Researcher: The target is a YjgF-like protein from leotiomyceta, possibly a single domain of it: MSEIQHISTPKAAQPVAPYSQAIKAGGLVFVSGQIPAAPDGSLVEGSIADKTTVCCEGLKNILEAAGSSISKVTKVTVFITSMENFAEMNSVYEKYFGQHKPARSCVAVKELPKGVPVELECIALA

The starting design is a nanobody: EVQLVESGGGLVQPGGSLTLSCAASGFTFSDEDMAWYRQAPGKKRELVAYIYVSGITIYMKSVKGRFTISRDNAKNSVYLQMNSLRAEDTAVYYCAALDTTESSYYWGQGTLVTVSS

The predicted pose of the binder on its target:
Amino acid sequence: MSEIQHISTPKAAQPVAPYSQAIKAGGLVFVSGQIPAAPDGSLVEGSIADKTTVCCEGLKNILEAAGSSISKVTKVTVFITSMENFAEMNSVYEKYFGQHKPARSCVAVKELPKGVPVELECIALA
Amino acid sequence: EVQLVESGGGLVQPGGSLTLSCAASGFTFSDEDMAWYRQAPGKKRELVAYIYVSGITIYMKSVKGRFTISRDNAKNSVYLQMNSLRAEDTAVYYCAALDTTESSYYWGQGTLVTVSS
């Protein structure tokens, strides 16, 4: 059994429930879903592109705190509340993940925490 | 010792403009996210604008399109350009820097902005 290391950084939205920003174990980093919130928890106002950018910055900062990086991401799961937002979300996604092209699922869900329209999680190499 | 010194506040008429400045010292400025917060009388302090080390910016809805946050790493300074000011923008504005050691912010003393006829 590998050790479980809990990752925390003030550079991403702080957990307000029983979860870690990320878990590092077994040579992998598992990053909790990032909603479009500033590090202090304030929800971001703006376009789907603005909100996706904040989610991706959260992933990036948590990965870096774990000793990983965007370039080491192997799987991304994208949650959106409507497929009409897909193209705008994807235009930002491409800026972060277009070079390394990790595996991806994108699904439309009924609702997300705090009523946000987009949330991203990922798994990366440690 | 970390120091954040705001300047540029004052009295301005509705529709006017102000530029707030914050000079930072006592930490590696280029490694840290910076922000502007404001606190109106009787209200909680609220985020106005945030700038990541990467240069990505975030704004609260009521100021988006009117305010611009920027940073100058060579001068260890962060700025808030405030245009099209409204009475509801009246507040004390605080410069903030993220304290990665304490998971909290360093705060300046604040600079008062009053928007009134």

How does it sit on the target?

Modeller: Every structure and outcome here comes from a prediction, with no binding measured. Numbering runs sequentially along each chain, without an antibody scheme.

The binder's CDR2 lies against target helix residues T53, V54 and E57 and loop residues A38, P39 and V44. CDR3 rests on target P10 and K11, and CDR1 also reaches that lysine. From the binder's framework, Y37 hydrogen bonds to target D40 and K64 forms a salt bridge with target D50.

Researcher: What does the binder swap I58->W in CDR2 do?

Modeller: This mutant ranks far worse. Isoleucine sits against target A38, V44 and V54, whereas with tryptophan the binder cannot be placed reliably. The large ring probably does not fit that hydrophobic patch.

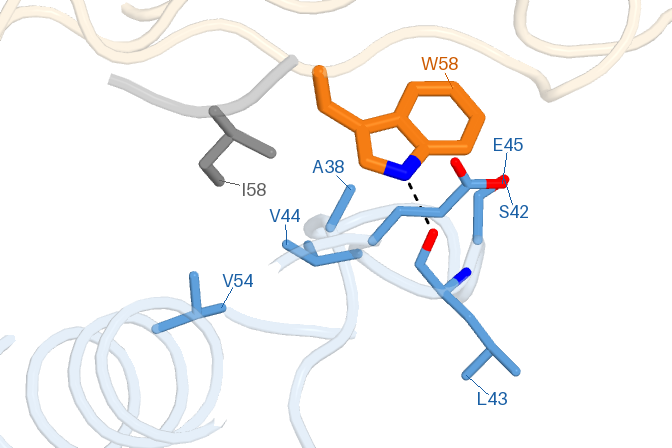
Binder I58->W, with the old side chain gray, the new one orange, and target A38, S42, L43, V44, E45 and V54 blue. The close-ups each come from a single predicted structure, whose polar contacts are dashed; the text goes by what most predictions agree on, which may be fewer bonds.

Researcher: And I56->V, in the same loop?

Modeller: It is expected to help. Valine keeps isoleucine's contacts with target T53 and E57, so the extra carbon seems unnecessary, though the contacts do not explain the gain. This mutant becomes the parent sequence, the best so far and the base for further swaps.

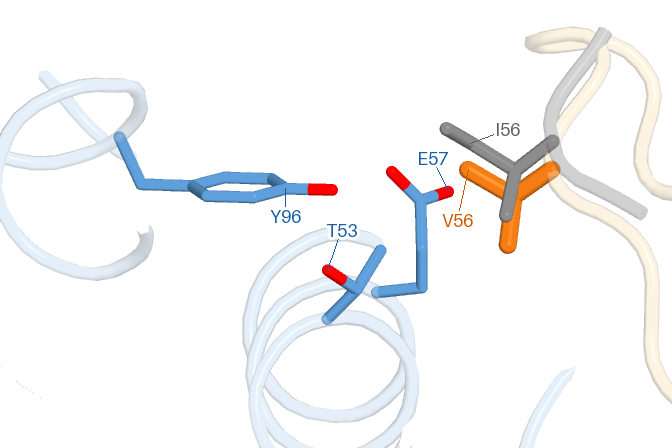
Binder I56->V beside target T53, E57 and Y96.

Researcher: How does L98->I in CDR3 fare?

Modeller: It ranks worse, so leucine stays. Both isomers touch target P10 and K11, but contacts change elsewhere. Binder E32 gains a salt bridge to target K11 and binder K64 a hydrogen bond to the target E45 backbone, while binder Y37, L47 and Y52 lose contacts with target D40, S42 and P39, respectively. Those losses may outweigh the gains.

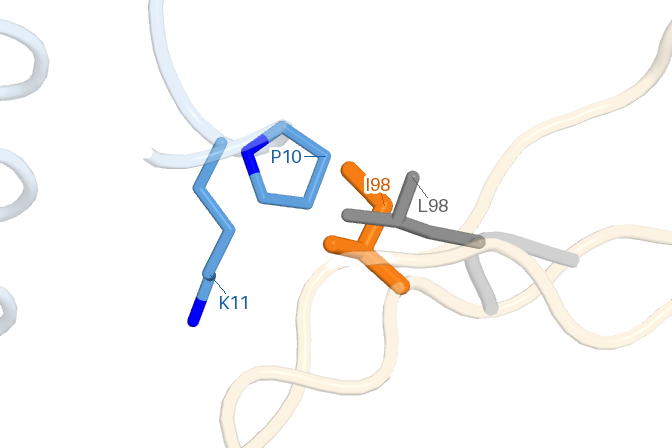
Binder L98->I beside target P10 and K11.

Researcher: What about its neighbour, D99->V?

Modeller: That swap is expected to hurt and is dropped. Neither residue keeps a stable contact with the target, although binder L98 loses its packing against target K11. Aspartate may help shape CDR3.

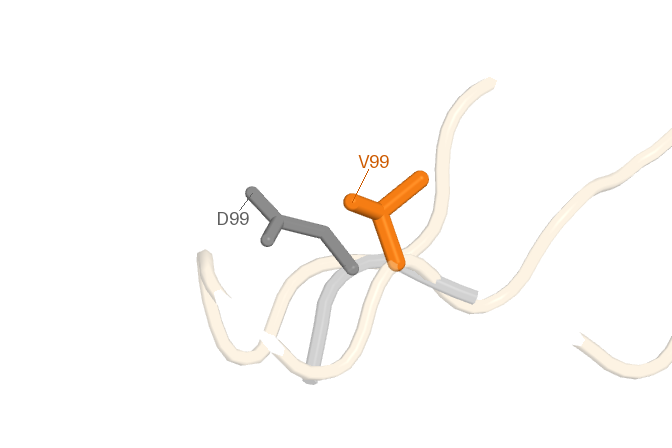
Binder D99->V, with no target residue near enough to draw.

Researcher: And Y105->F, further along CDR3?

Modeller: It is predicted to destabilize the complex greatly. Tyrosine grazes target P39, while phenylalanine, lacking the hydroxyl, lies against target D40. CDR3 also gains contacts with target P39 and Q14, but CDR2 loses packing against target A38, P39 and T53. That looks like a poor exchange, and tyrosine stays.

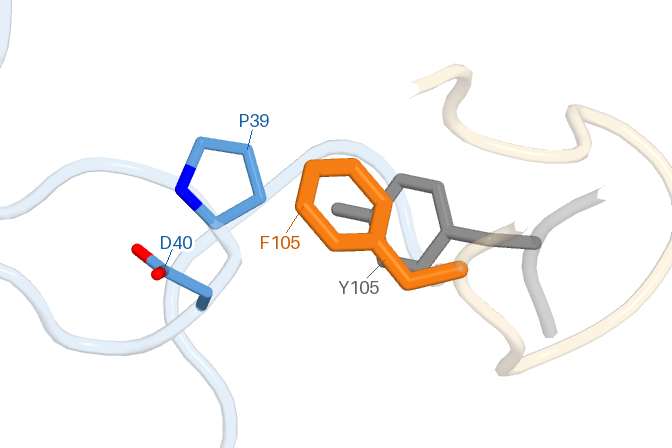
Binder Y105->F beside target P39 and D40.

Researcher: Back in CDR2, what happens with I58->V?

Modeller: The mutant ranks worse than the parent sequence. Valine still meets target V44 and V54 but trades target A38 for D50, and the binder shifts. Binder Y52 and V56 lose contact with target P39 and T53, respectively, suggesting a less snug CDR2.

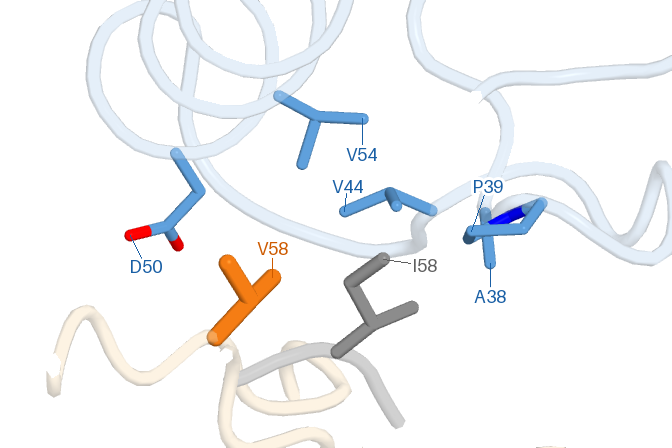
Binder I58->V among target A38, P39, V44, D50 and V54.

Researcher: What about V53->D, also in CDR2?

Modeller: This is predicted to stabilize the complex. Valine only brushes target K11, whereas aspartate forms a salt bridge with it. Pairing the lysine's positive charge with a carboxylate likely explains the gain. The parent sequence now carries I56->V and V53->D.

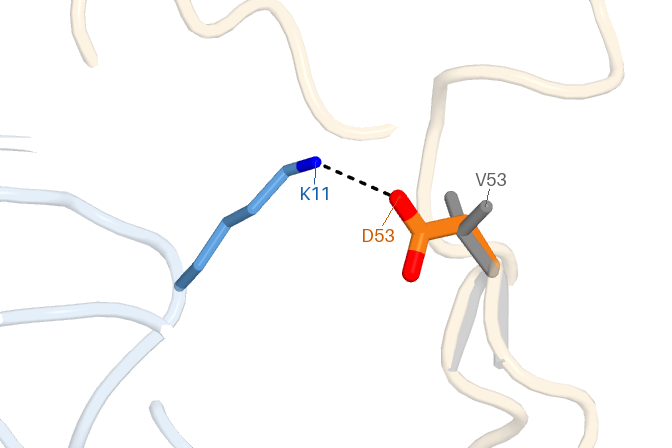
Binder V53->D beside target K11.

Researcher: How does D99->V do on that parent sequence?

Modeller: Again it ranks worse. Neither side chain holds on to the target, and this time no contacts change elsewhere, so the interface offers no explanation. Aspartate is retained.

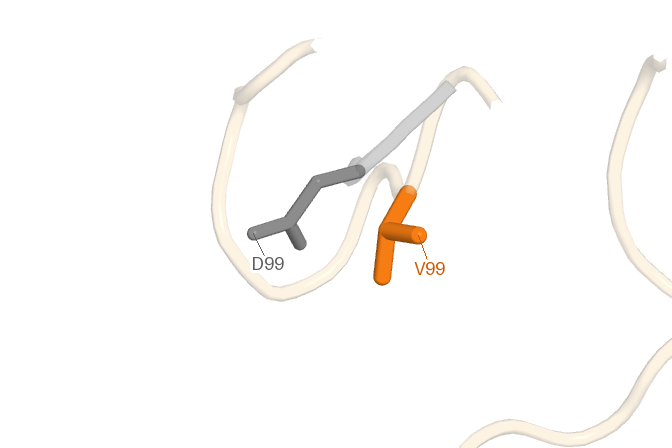
Binder D99->V, with no target residue within drawing range.

Researcher: And S103->Y in CDR3?

Modeller: It ranks about the same and is not carried forward. Serine hardly reaches target P10, while tyrosine lies along target S8, T9 and P10 and hydrogen bonds to the S8 backbone. The cost of immobilizing a larger side chain may offset the added contact.

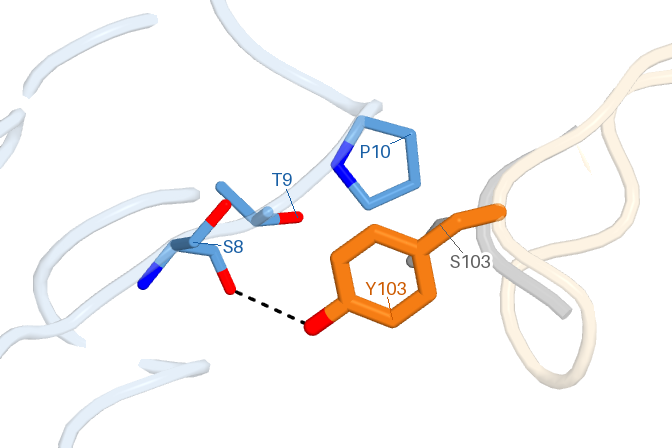
Binder S103->Y beside target S8, T9 and P10.

Researcher: What does V56->R do in CDR2?

Modeller: It is expected to hurt badly. Valine nestles against target T53 and E57, but the arginine mutant has no dependable binding arrangement. Despite the nearby glutamate, a long, charged side chain seems unsuited to this spot.

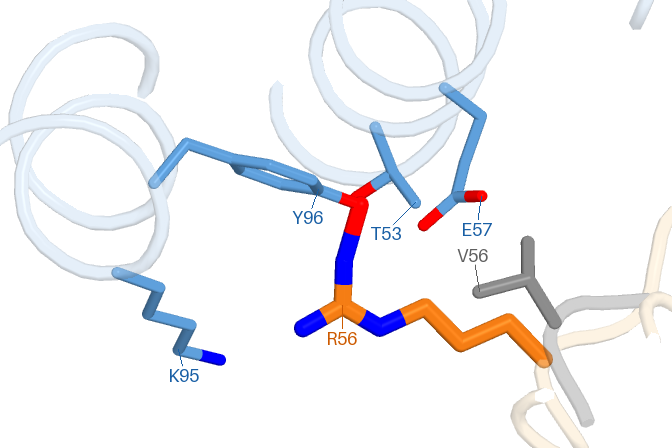
Binder V56->R with target T53, E57, K95 and Y96.

Researcher: And T100->A in CDR3?

Modeller: The ranking is essentially unchanged, so the parent sequence stands. Threonine rests against target P10 and K11, which alanine only skims. That packing apparently contributes little.

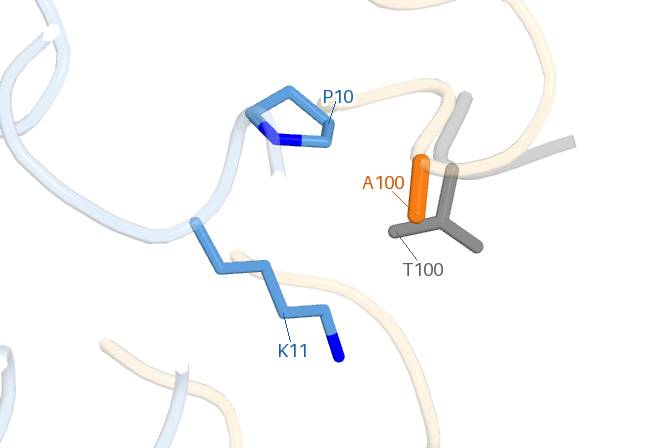
Binder T100->A beside target P10 and K11.

Researcher: What about S54->A in CDR2?

Modeller: That mutant ranks far worse. Serine hydrogen bonds to target E57, while alanine makes no lasting contact. Removing the hydroxyl probably deprives the carboxylate of an important partner, so serine stays.

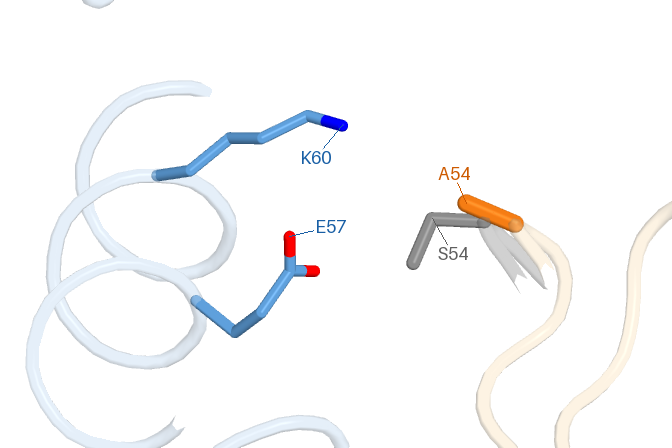
Binder S54->A beside target E57 and K60.

Researcher: How does Y105->F fare now that the binder has D53?

Modeller: It is still expected to hurt, though less severely. Tyrosine's light touch on target P39 disappears, phenylalanine finds no consistent partner, and binder M60 comes away from target S42. The hydroxyl may matter indirectly, through how the binder sits.

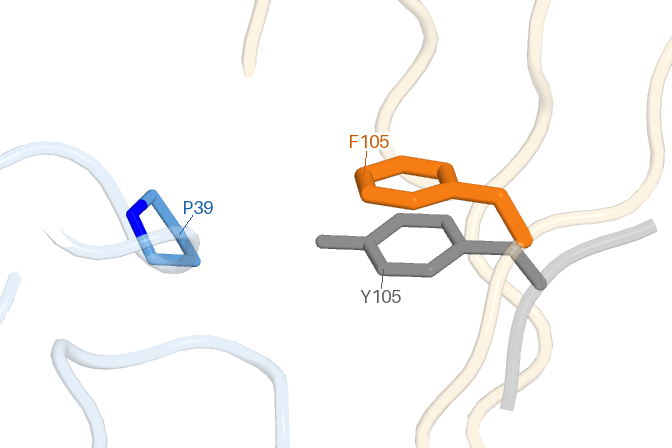
Binder Y105->F beside target P39.

Researcher: And I58->A in CDR2?

Modeller: This swap is predicted to stabilize the complex greatly, and it joins the parent sequence. Where isoleucine touches target A38, V44 and V54, alanine keeps only V44, but binder M60 gains packing against target L43 and V44. A lone methyl may let the adjoining framework settle onto that loop. Size alone cannot explain it, since valine ranks below isoleucine. Perhaps valine keeps the obstructing branch near the backbone without isoleucine's compensating reach.

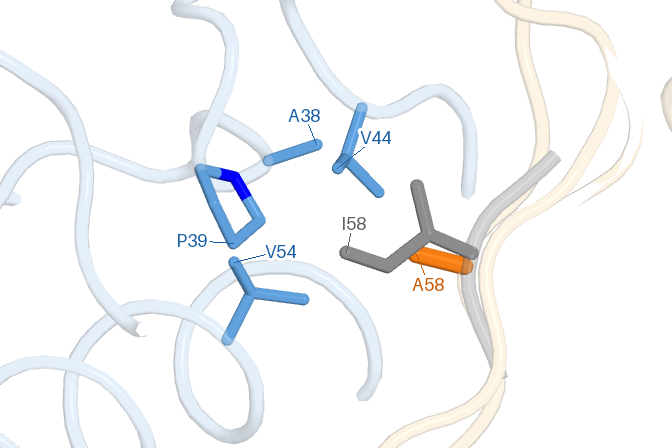
Binder I58->A among target A38, P39, V44 and V54.

Researcher: From there, what does A58->V do?

Modeller: It ranks far worse, so alanine stays. Both residues touch target V44, and the contacts alone do not account for the drop. It does fit the idea that a branched side chain gets in the way here.

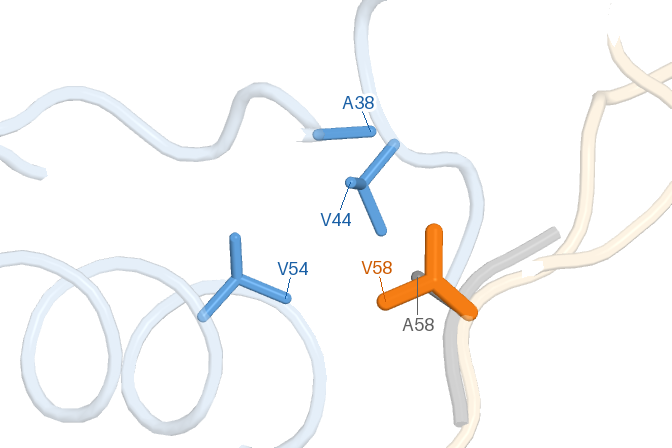
Binder A58->V among target A38, V44 and V54.

Researcher: And L98->I in CDR3, on this parent sequence?

Modeller: It is expected neither to help nor to hurt, and leucine is kept. Isoleucine holds target P10 but loses K11, and binder Y52 loses target P39. The same swap ranks worse on the earlier parent sequence, so its effect seems to depend on the rest of the interface.

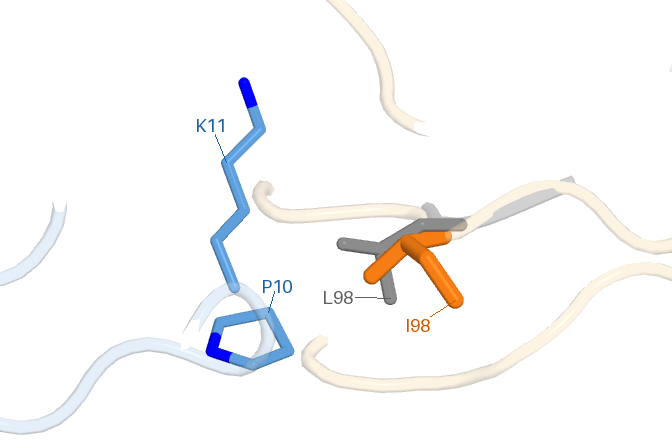
Binder L98->I with target P10 and K11.

Researcher: Which design is best overall?

Modeller: The one combining V53->D, I56->V and I58->A, all in CDR2: EVQLVESGGGLVQPGGSLTLSCAASGFTFSDEDMAWYRQAPGKKRELVAYIYDSGVTAYMKSVKGRFTISRDNAKNSVYLQMNSLRAEDTAVYYCAALDTTESSYYWGQGTLVTVSS

It ranks far better than the start, and its interface is predicted with confidence.

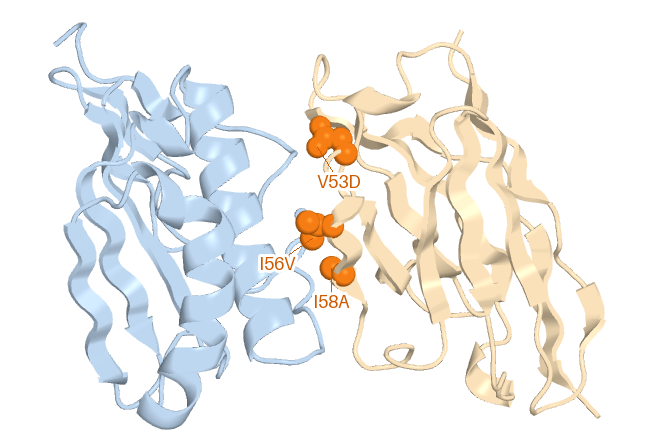
The whole final complex, with the target pale blue, the binder pale orange and the side chains from V53->D, I56->V and I58->A as orange spheres.

Researcher: So what does this target want from a binder?

Modeller: The predictions favor a compact CDR2 with well-placed polar groups. On the binder, that means aspartate at 53 to pair with target K11, serine at 54 to hydrogen bond to target E57, valine at 56 against the target helix, and alanine at 58 against target V44. Around these, binder Y50 and Y52 cover target P39, binder Y59 makes a backbone hydrogen bond with target E45, and binder M60 lies along target S42 to V44. Binder Y37 and K64 supply partners for target D40 and D50.

They disfavor arginine at binder position 56, tryptophan or valine at 58, and removing the hydroxyl at 54. In CDR3, they favor keeping L98, and also D99 and Y105 despite little direct contact from those two, while alanine at 100 and tyrosine at 103 are tolerated without benefit. Here, the fit of CDR2 appears to matter more than added contact.